Target, ribosome maturation factor RimM from the FCB group: MEISDLISIGVIKKVIGNGGIISAIPDTSFPEDFLTIPEVFIVFPDETVRFETIDTIELKNKKYLIKFMNVNSKKEAQQMINAHIMIAEDMLPPLKEDEYYPIQFVEYEVHTKTGEFVGIVSDILSTAGQEILIIPKEDKEIMIPFCDAFIEKVDNENKKIVINPIEGLLDAY

Starting binder: PNFDQLLAIKEFIGALPKMPDERKKKGIRYLSHIVESEAFKNFEDEDEERLAKYTRALLEIVKKEAQ

Folding the sequences together gives this model.
């Protein structure tokens, strides 16, 4: 399993207590979607990969609290600090009837909320919980996170996405 | 940028290590332009300032690991 085939859902930052519980910051736009997964990959800064089974997981104060089945001491948990919690792409929840994968947005027009035409989506980069719209500009690209912070409206009938950009977002680089 | 936009940029940076090398390099170049700009500095809100500082630091870590 290549690391490039995995989707990050959080980063381990703290150890809680002496029994092996860790606290992780979610790095997904949909952290609640992952509260029922049974198993994850732990990817360390040196790119070492471990497979871990989840005993308990809960979301409190915008952080994951996780007890791994085979991590039972403060010392063991401390070794995991700064490691990424990742899942395989095929572990994504199945789509509901009204949901869609972002790949369908290829060829959609992107406009700002003030009406400025930005460009046409050529590709989508998919990550765990965040998709990035790719808009080519000559030999460079504009990269827009597909999330409520930047997306004002998706008009599927007219194949149009309306964005609310920040300074620099529309400068291809 | 507001707090949620800062958080979205941080999440984008956090996704870079998983990307193929060419994609990662392009993302680093693009995000450096945004994160190193004057718009990403000197926030009046303490939470936004803290998040912006963390976001800049995270990008530096990702840059170093990509070398």

All complexes here are computer models, so both structures and binding outcomes are predictions, not measurements.

## Variant 1: D4N

Binder D4, in helix 1, only grazes target A149. With D4N, the binder is predicted to underperform its parent, the starting design. The variant has no reliable placement on the target, and so marginal a contact does not explain why. D4 stays.

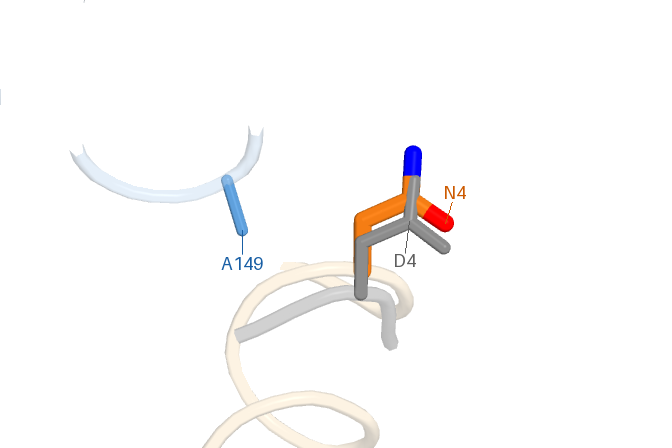
D4N beside target A149, with the old side chain in gray, the new one in orange and the target in blue. These views use one predicted model apiece and draw its polar contacts as dashes; the text goes by what most predictions agree on, which may be fewer bonds.

## Variant 2: F12W

Binder F12, in helix 1, rests against target I132 and M143. Predicted affinity after F12W declines sharply from the parent, and the variant is dropped. No dependable binding mode emerges, perhaps because this sequence accommodates the larger ring poorly.

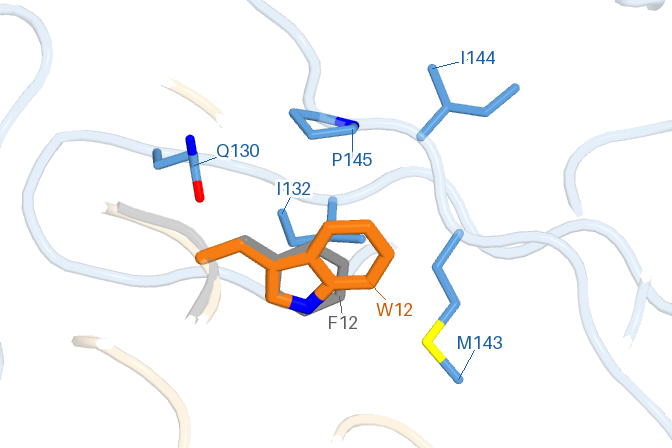
F12W laid onto the parent's pose, with target Q130, I132, M143, I144 and P145.

## Variant 3: G27M

Binder G27, in helix 2, makes faint contact with target M143. After G27M, the binder is expected to bind more loosely, so the parent stands. The variant's placement is uncertain; methionine may be too long for the available space.

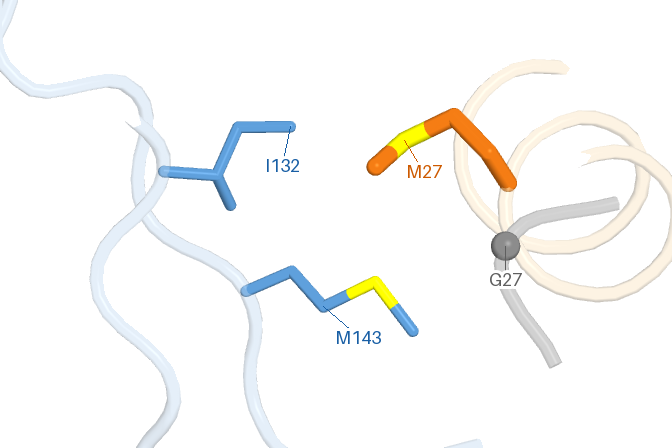
G27M with target I132 and M143.

## Variant 4: Q5R

Binder Q5, in helix 1, hydrogen-bonds to the target backbone at A149 and N164 and lies against A149, F150 and I166. The binder bearing Q5R is predicted to stick far worse than the parent, and Q5 stays. The model settles on no clear arrangement. The longer, charged arginine probably cannot reproduce the geometry of glutamine's amide bonds to the target.

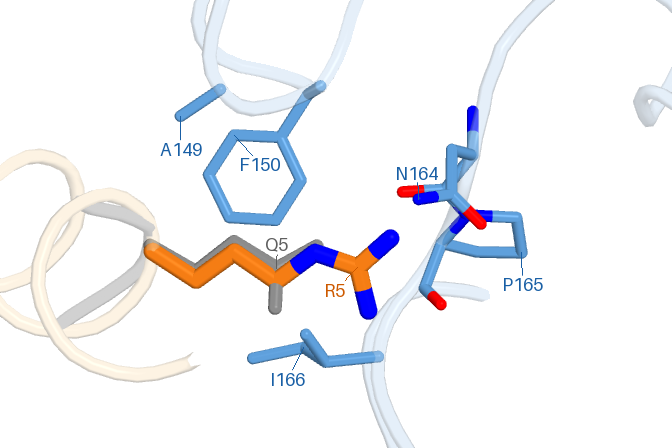
Q5R laid onto the parent's pose, near target A149, F150, N164 and I166.

## Variant 5: F12W/A57E

Binder F12 contacts target I132 and M143, while binder A57, in helix 3, has no lasting target contact. The modeled interface after F12W/A57E is plausibly more stable, and this variant becomes the parent.

W12 keeps both contacts and adds target P145, as suits a broader ring on a nonpolar patch. Since F12W alone fares badly, A57E makes the difference in the presence of W12. E57 makes no steady target contact either, so an effect on the binder's fold or charge is only a guess.

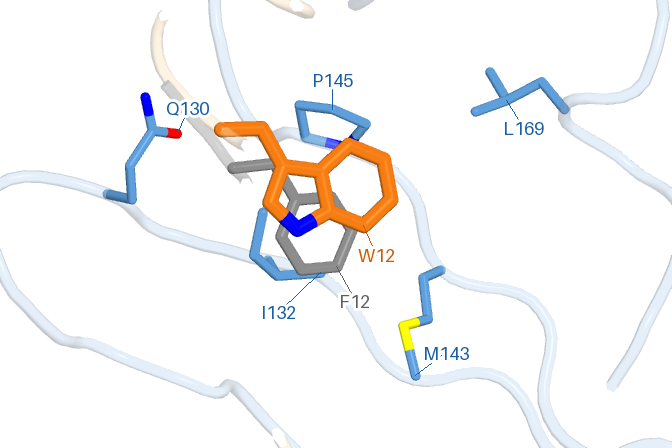
F12W with target Q130, I132, M143, P145 and L169.

## Variant 6: R23N/K26Y

Binder R23 and K26, in helix 2, both form salt bridges with target E141; R23 also touches target L125, and K26 target M143. R23N/K26Y is predicted to underperform the parent by a wide margin and is discarded.

N23 retains the L125 contact. Y26 lies against target E141, M143 and Y173 and hydrogen-bonds to the E141 and Y173 backbone, while binder H33 stops leaning on target G168 and D171. Losing both salt bridges likely outweighs the new bonds, though neither mutation is isolated.

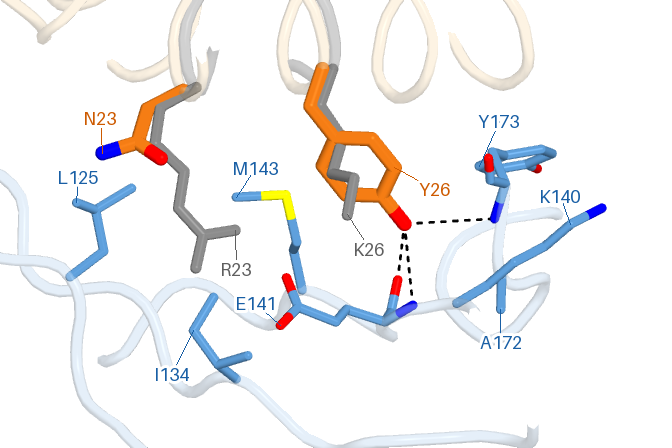
R23N/K26Y with target residues including L125, E141, M143 and Y173.

## Variant 7: Y30K

Binder Y30, in helix 2, touches target I142, M143, L169, D171 and Y173, hydrogen-bonding to the backbone of M143, L169 and D171. Computed affinity with Y30K improves over the parent, and the mutation is carried forward.

K30 keeps those hydrogen bonds and sits against M143, L169 and Y173. Binder R29 gains target Y173, while binder H33 loses its packing with target G168 and D171. Lysine's flexible, charged tip may suit the backbone carbonyls better than a tyrosine hydroxyl does.

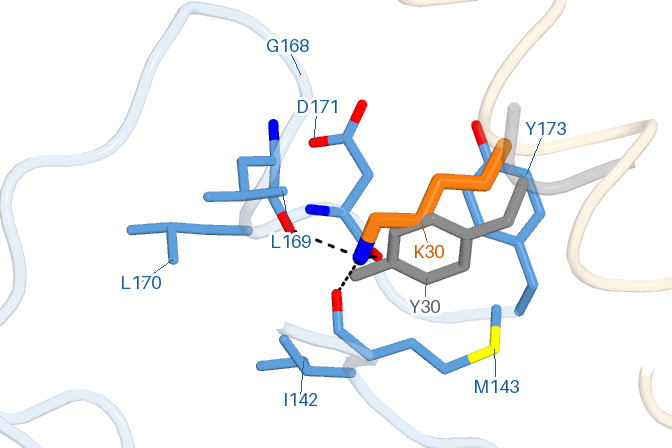
Y30K with target residues including I142, M143, L169, D171 and Y173.

## Variant 8: Q5N

Binder Q5 links the backbone of target A149 and N164, alongside F150 and I166. After Q5N, the binder is expected to bind much more loosely, so Q5 remains.

N5 still bonds to A149 and touches F150 and I166, but misses N164. Binder W12 gains target L169, while binder K18 and K26 lose target A128 and M143, respectively. Asparagine, one methylene shorter, seems unable to span both backbone sites.

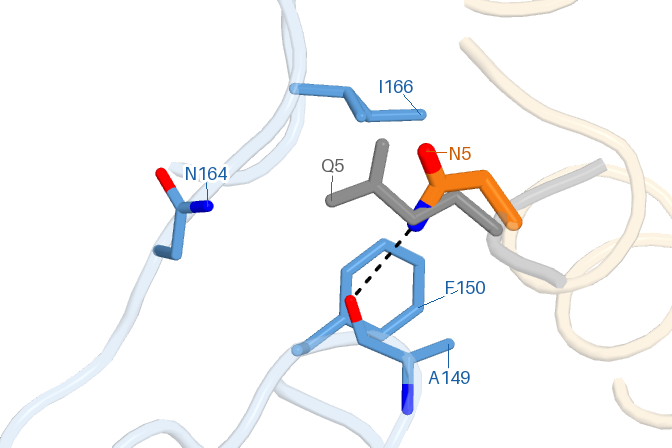
Q5N with target A149, F150, N164 and I166.

## Variant 9: G27A

Binder G27 just brushes target M143. The binder bearing G27A is predicted to stick better than the parent and replaces it.

A27 itself still hardly reaches M143. Elsewhere, binder P20 gains target L125, and binder R23 gains target M143 and a salt bridge to target D123. Binder K30 gives up its M143 backbone bond and its packing against target L169. Alanine may steady helix 2 and reseat its neighbors without methionine's bulk.

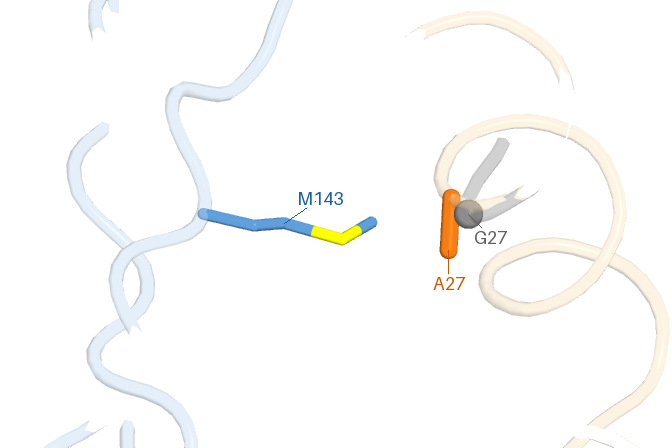
G27A beside target M143.

## Variant 10: D4W

Binder D4 sits at the fringe of target A149. The modeled interface after D4W is plausibly as stable as before, and the parent is retained. W4 makes the same glancing contact, so its ring apparently finds little to cover. Since D4W also removes the charge, charge loss alone is a poor explanation for D4N.

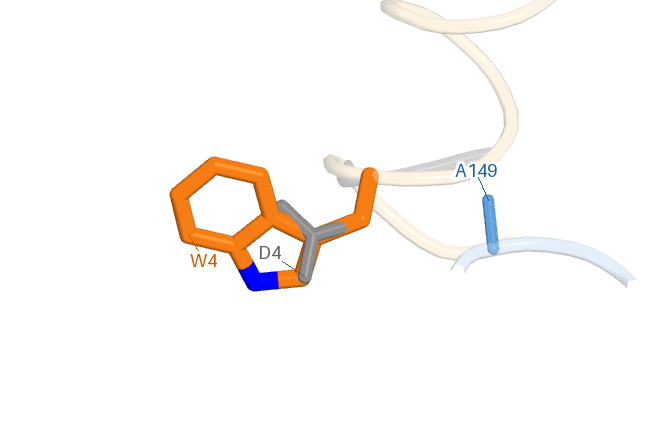
D4W beside target A149.

## Variant 11: R23K

Binder R23 forms salt bridges with target D123 and E141 and lies along L125, I134 and M143. With R23K, the binder is predicted to perform like the parent, which stays. K23 loses D123 and I134 but keeps the E141 bridge, L125 and M143, suggesting that a long cation reaching E141 is enough.

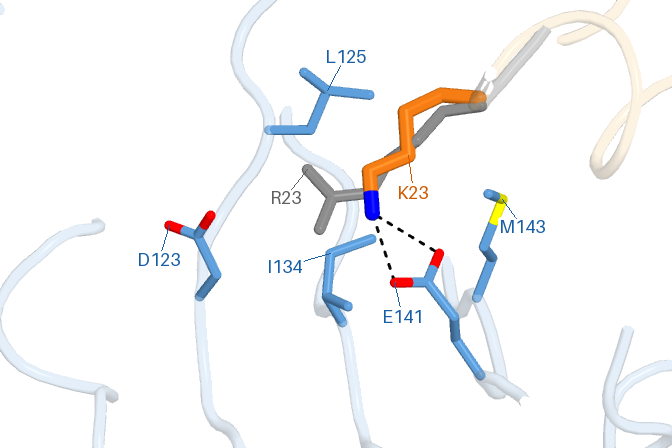
R23K with target D123, L125, I134, E141 and M143.

## Variant 12: K26M

Binder K26 pairs with target E141 and touches M143 and Y173. Predicted affinity with K26M falls far below that of the parent, so K26 stays. M26 retains only Y173, and binder K18 loses target A128. Methionine is similar in length but neutral, which points to the salt bridge as important, consistent with R23N/K26Y.

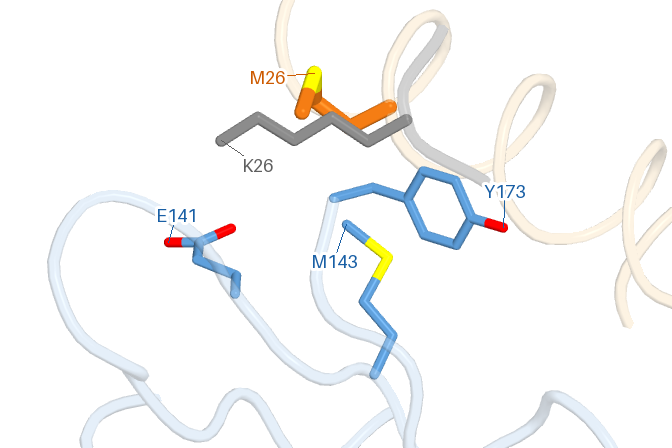
K26M with target E141, M143 and Y173.

## Variant 13: Q5N/I9P

In helix 1, binder Q5 bonds to the backbone of target A149 and N164, and both Q5 and I9 cover target F150 and I166. After Q5N/I9P, the binder is expected to bind far more loosely, and neither mutation is kept. No trustworthy complex results. Proline may disrupt the helix, but Q5N is already costly alone, so the share due to I9P is unknown.

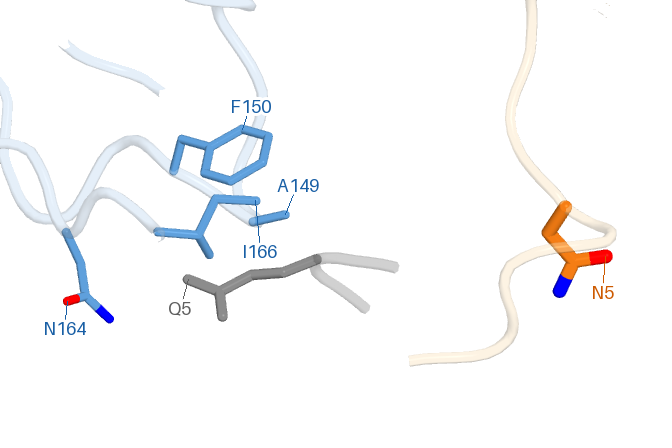
Q5N, with the variant laid onto the parent's pose, near target A149, F150, N164 and I166.

## Variant 14: K30F

Binder K30 hydrogen-bonds to the backbone of target L169 and D171 and contacts M143 and Y173. The binder bearing K30F is predicted to stick much worse than the parent and is set aside.

F30 touches target I142, M143, L169 and Y173 without hydrogen bonds. Binder H33 regains target G168 and D171, but binder P20 loses target L125, and binder R23 loses target I134 and M143. Position 30 appears to need a donor, which both lysine and tyrosine supply.

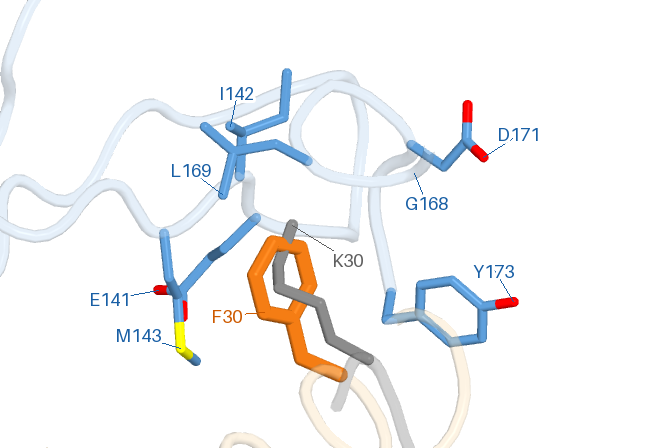
K30F with target residues including I142, M143, L169, D171 and Y173.

## Variant 15: W12L/K30V

Binder W12 covers target Q130, I132, M143 and P145, while binder K30 bonds to the backbone of target L169 and D171. The modeled interface after W12L/K30V is plausibly far less stable, and the parent stands. The variant cannot be placed with confidence. Leucine offers less surface and valine no side-chain donor; either or both could be responsible.

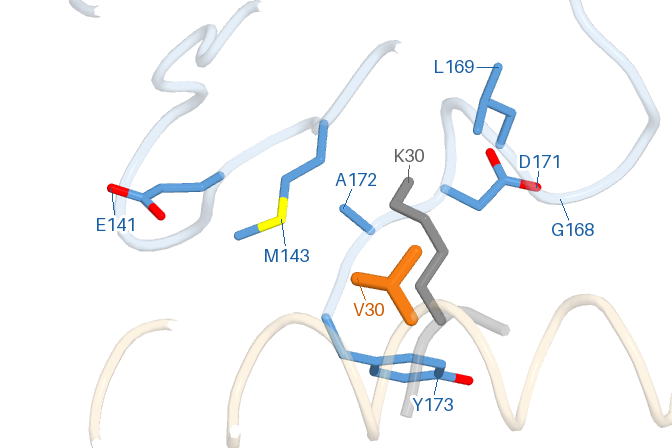
K30V with target residues including M143, L169, D171 and Y173.

## Variant 16: M19L/R29A

Binder M19, in the loop after helix 1, touches target L125, and binder R29, in helix 2, touches target Y173. M19L/R29A is predicted to underperform the parent and is not adopted.

L19 shifts to target T127, while A29 still meets Y173. Binder P20 loses L125, and the salt bridges from binder R23 to target D123 and from binder K26 to target E141 disappear. These indirect losses may explain the decline, but cannot be assigned to either mutation.

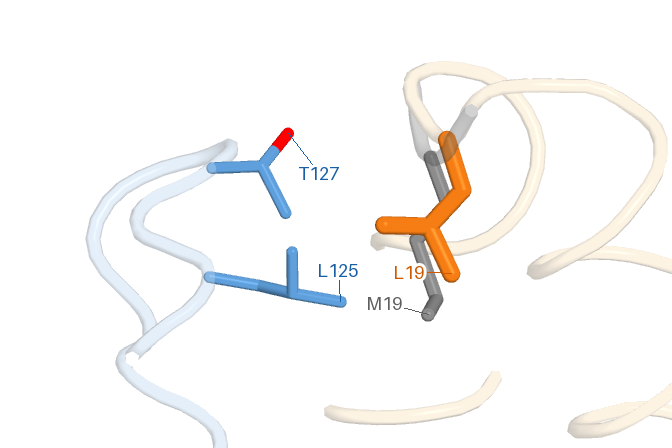
M19L, with the parent laid onto the new pose, near target L125 and T127.

## Overall best design

The best design carries F12W/G27A/Y30K/A57E. Its interface is modeled with confidence, and it is predicted to bind far better than the starting binder.

Final binder: PNFDQLLAIKEWIGALPKMPDERKKKAIRKLSHIVESEAFKNFEDEDEERLAKYTRELLEIVKKEAQ

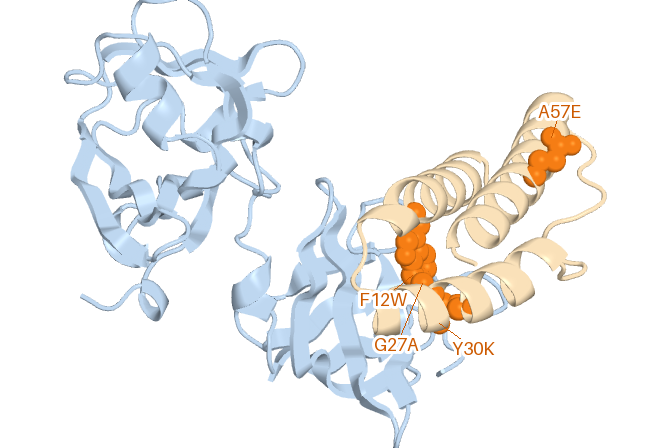
The whole final complex, with the target pale blue, the binder pale orange and side chains that differ from the start as orange spheres.

## What the target wants

On binder helix 1, the predictions favor glutamine at position 5, reaching the backbone of target A149 and N164, with nonpolar A8 and I9 against target F150. An aromatic ring at 12 covers target I132 and M143, though tryptophan is favored only alongside E57, away from the interface.

On binder helix 2, they favor arginine or lysine at 23 and lysine at 26, both paired with target E141. Position 27 does best with a small, helix-friendly alanine. Position 30 calls for a donor to the backbone of target L169 and D171, with lysine preferred over tyrosine.

The predictions disfavor a shorter amide or arginine at binder position 5, neutral residues at 26, methionine's bulk at 27 and purely nonpolar side chains at 30. Extra nonpolar contact does not appear to repay lost backbone hydrogen bonds or a lost salt bridge to target E141.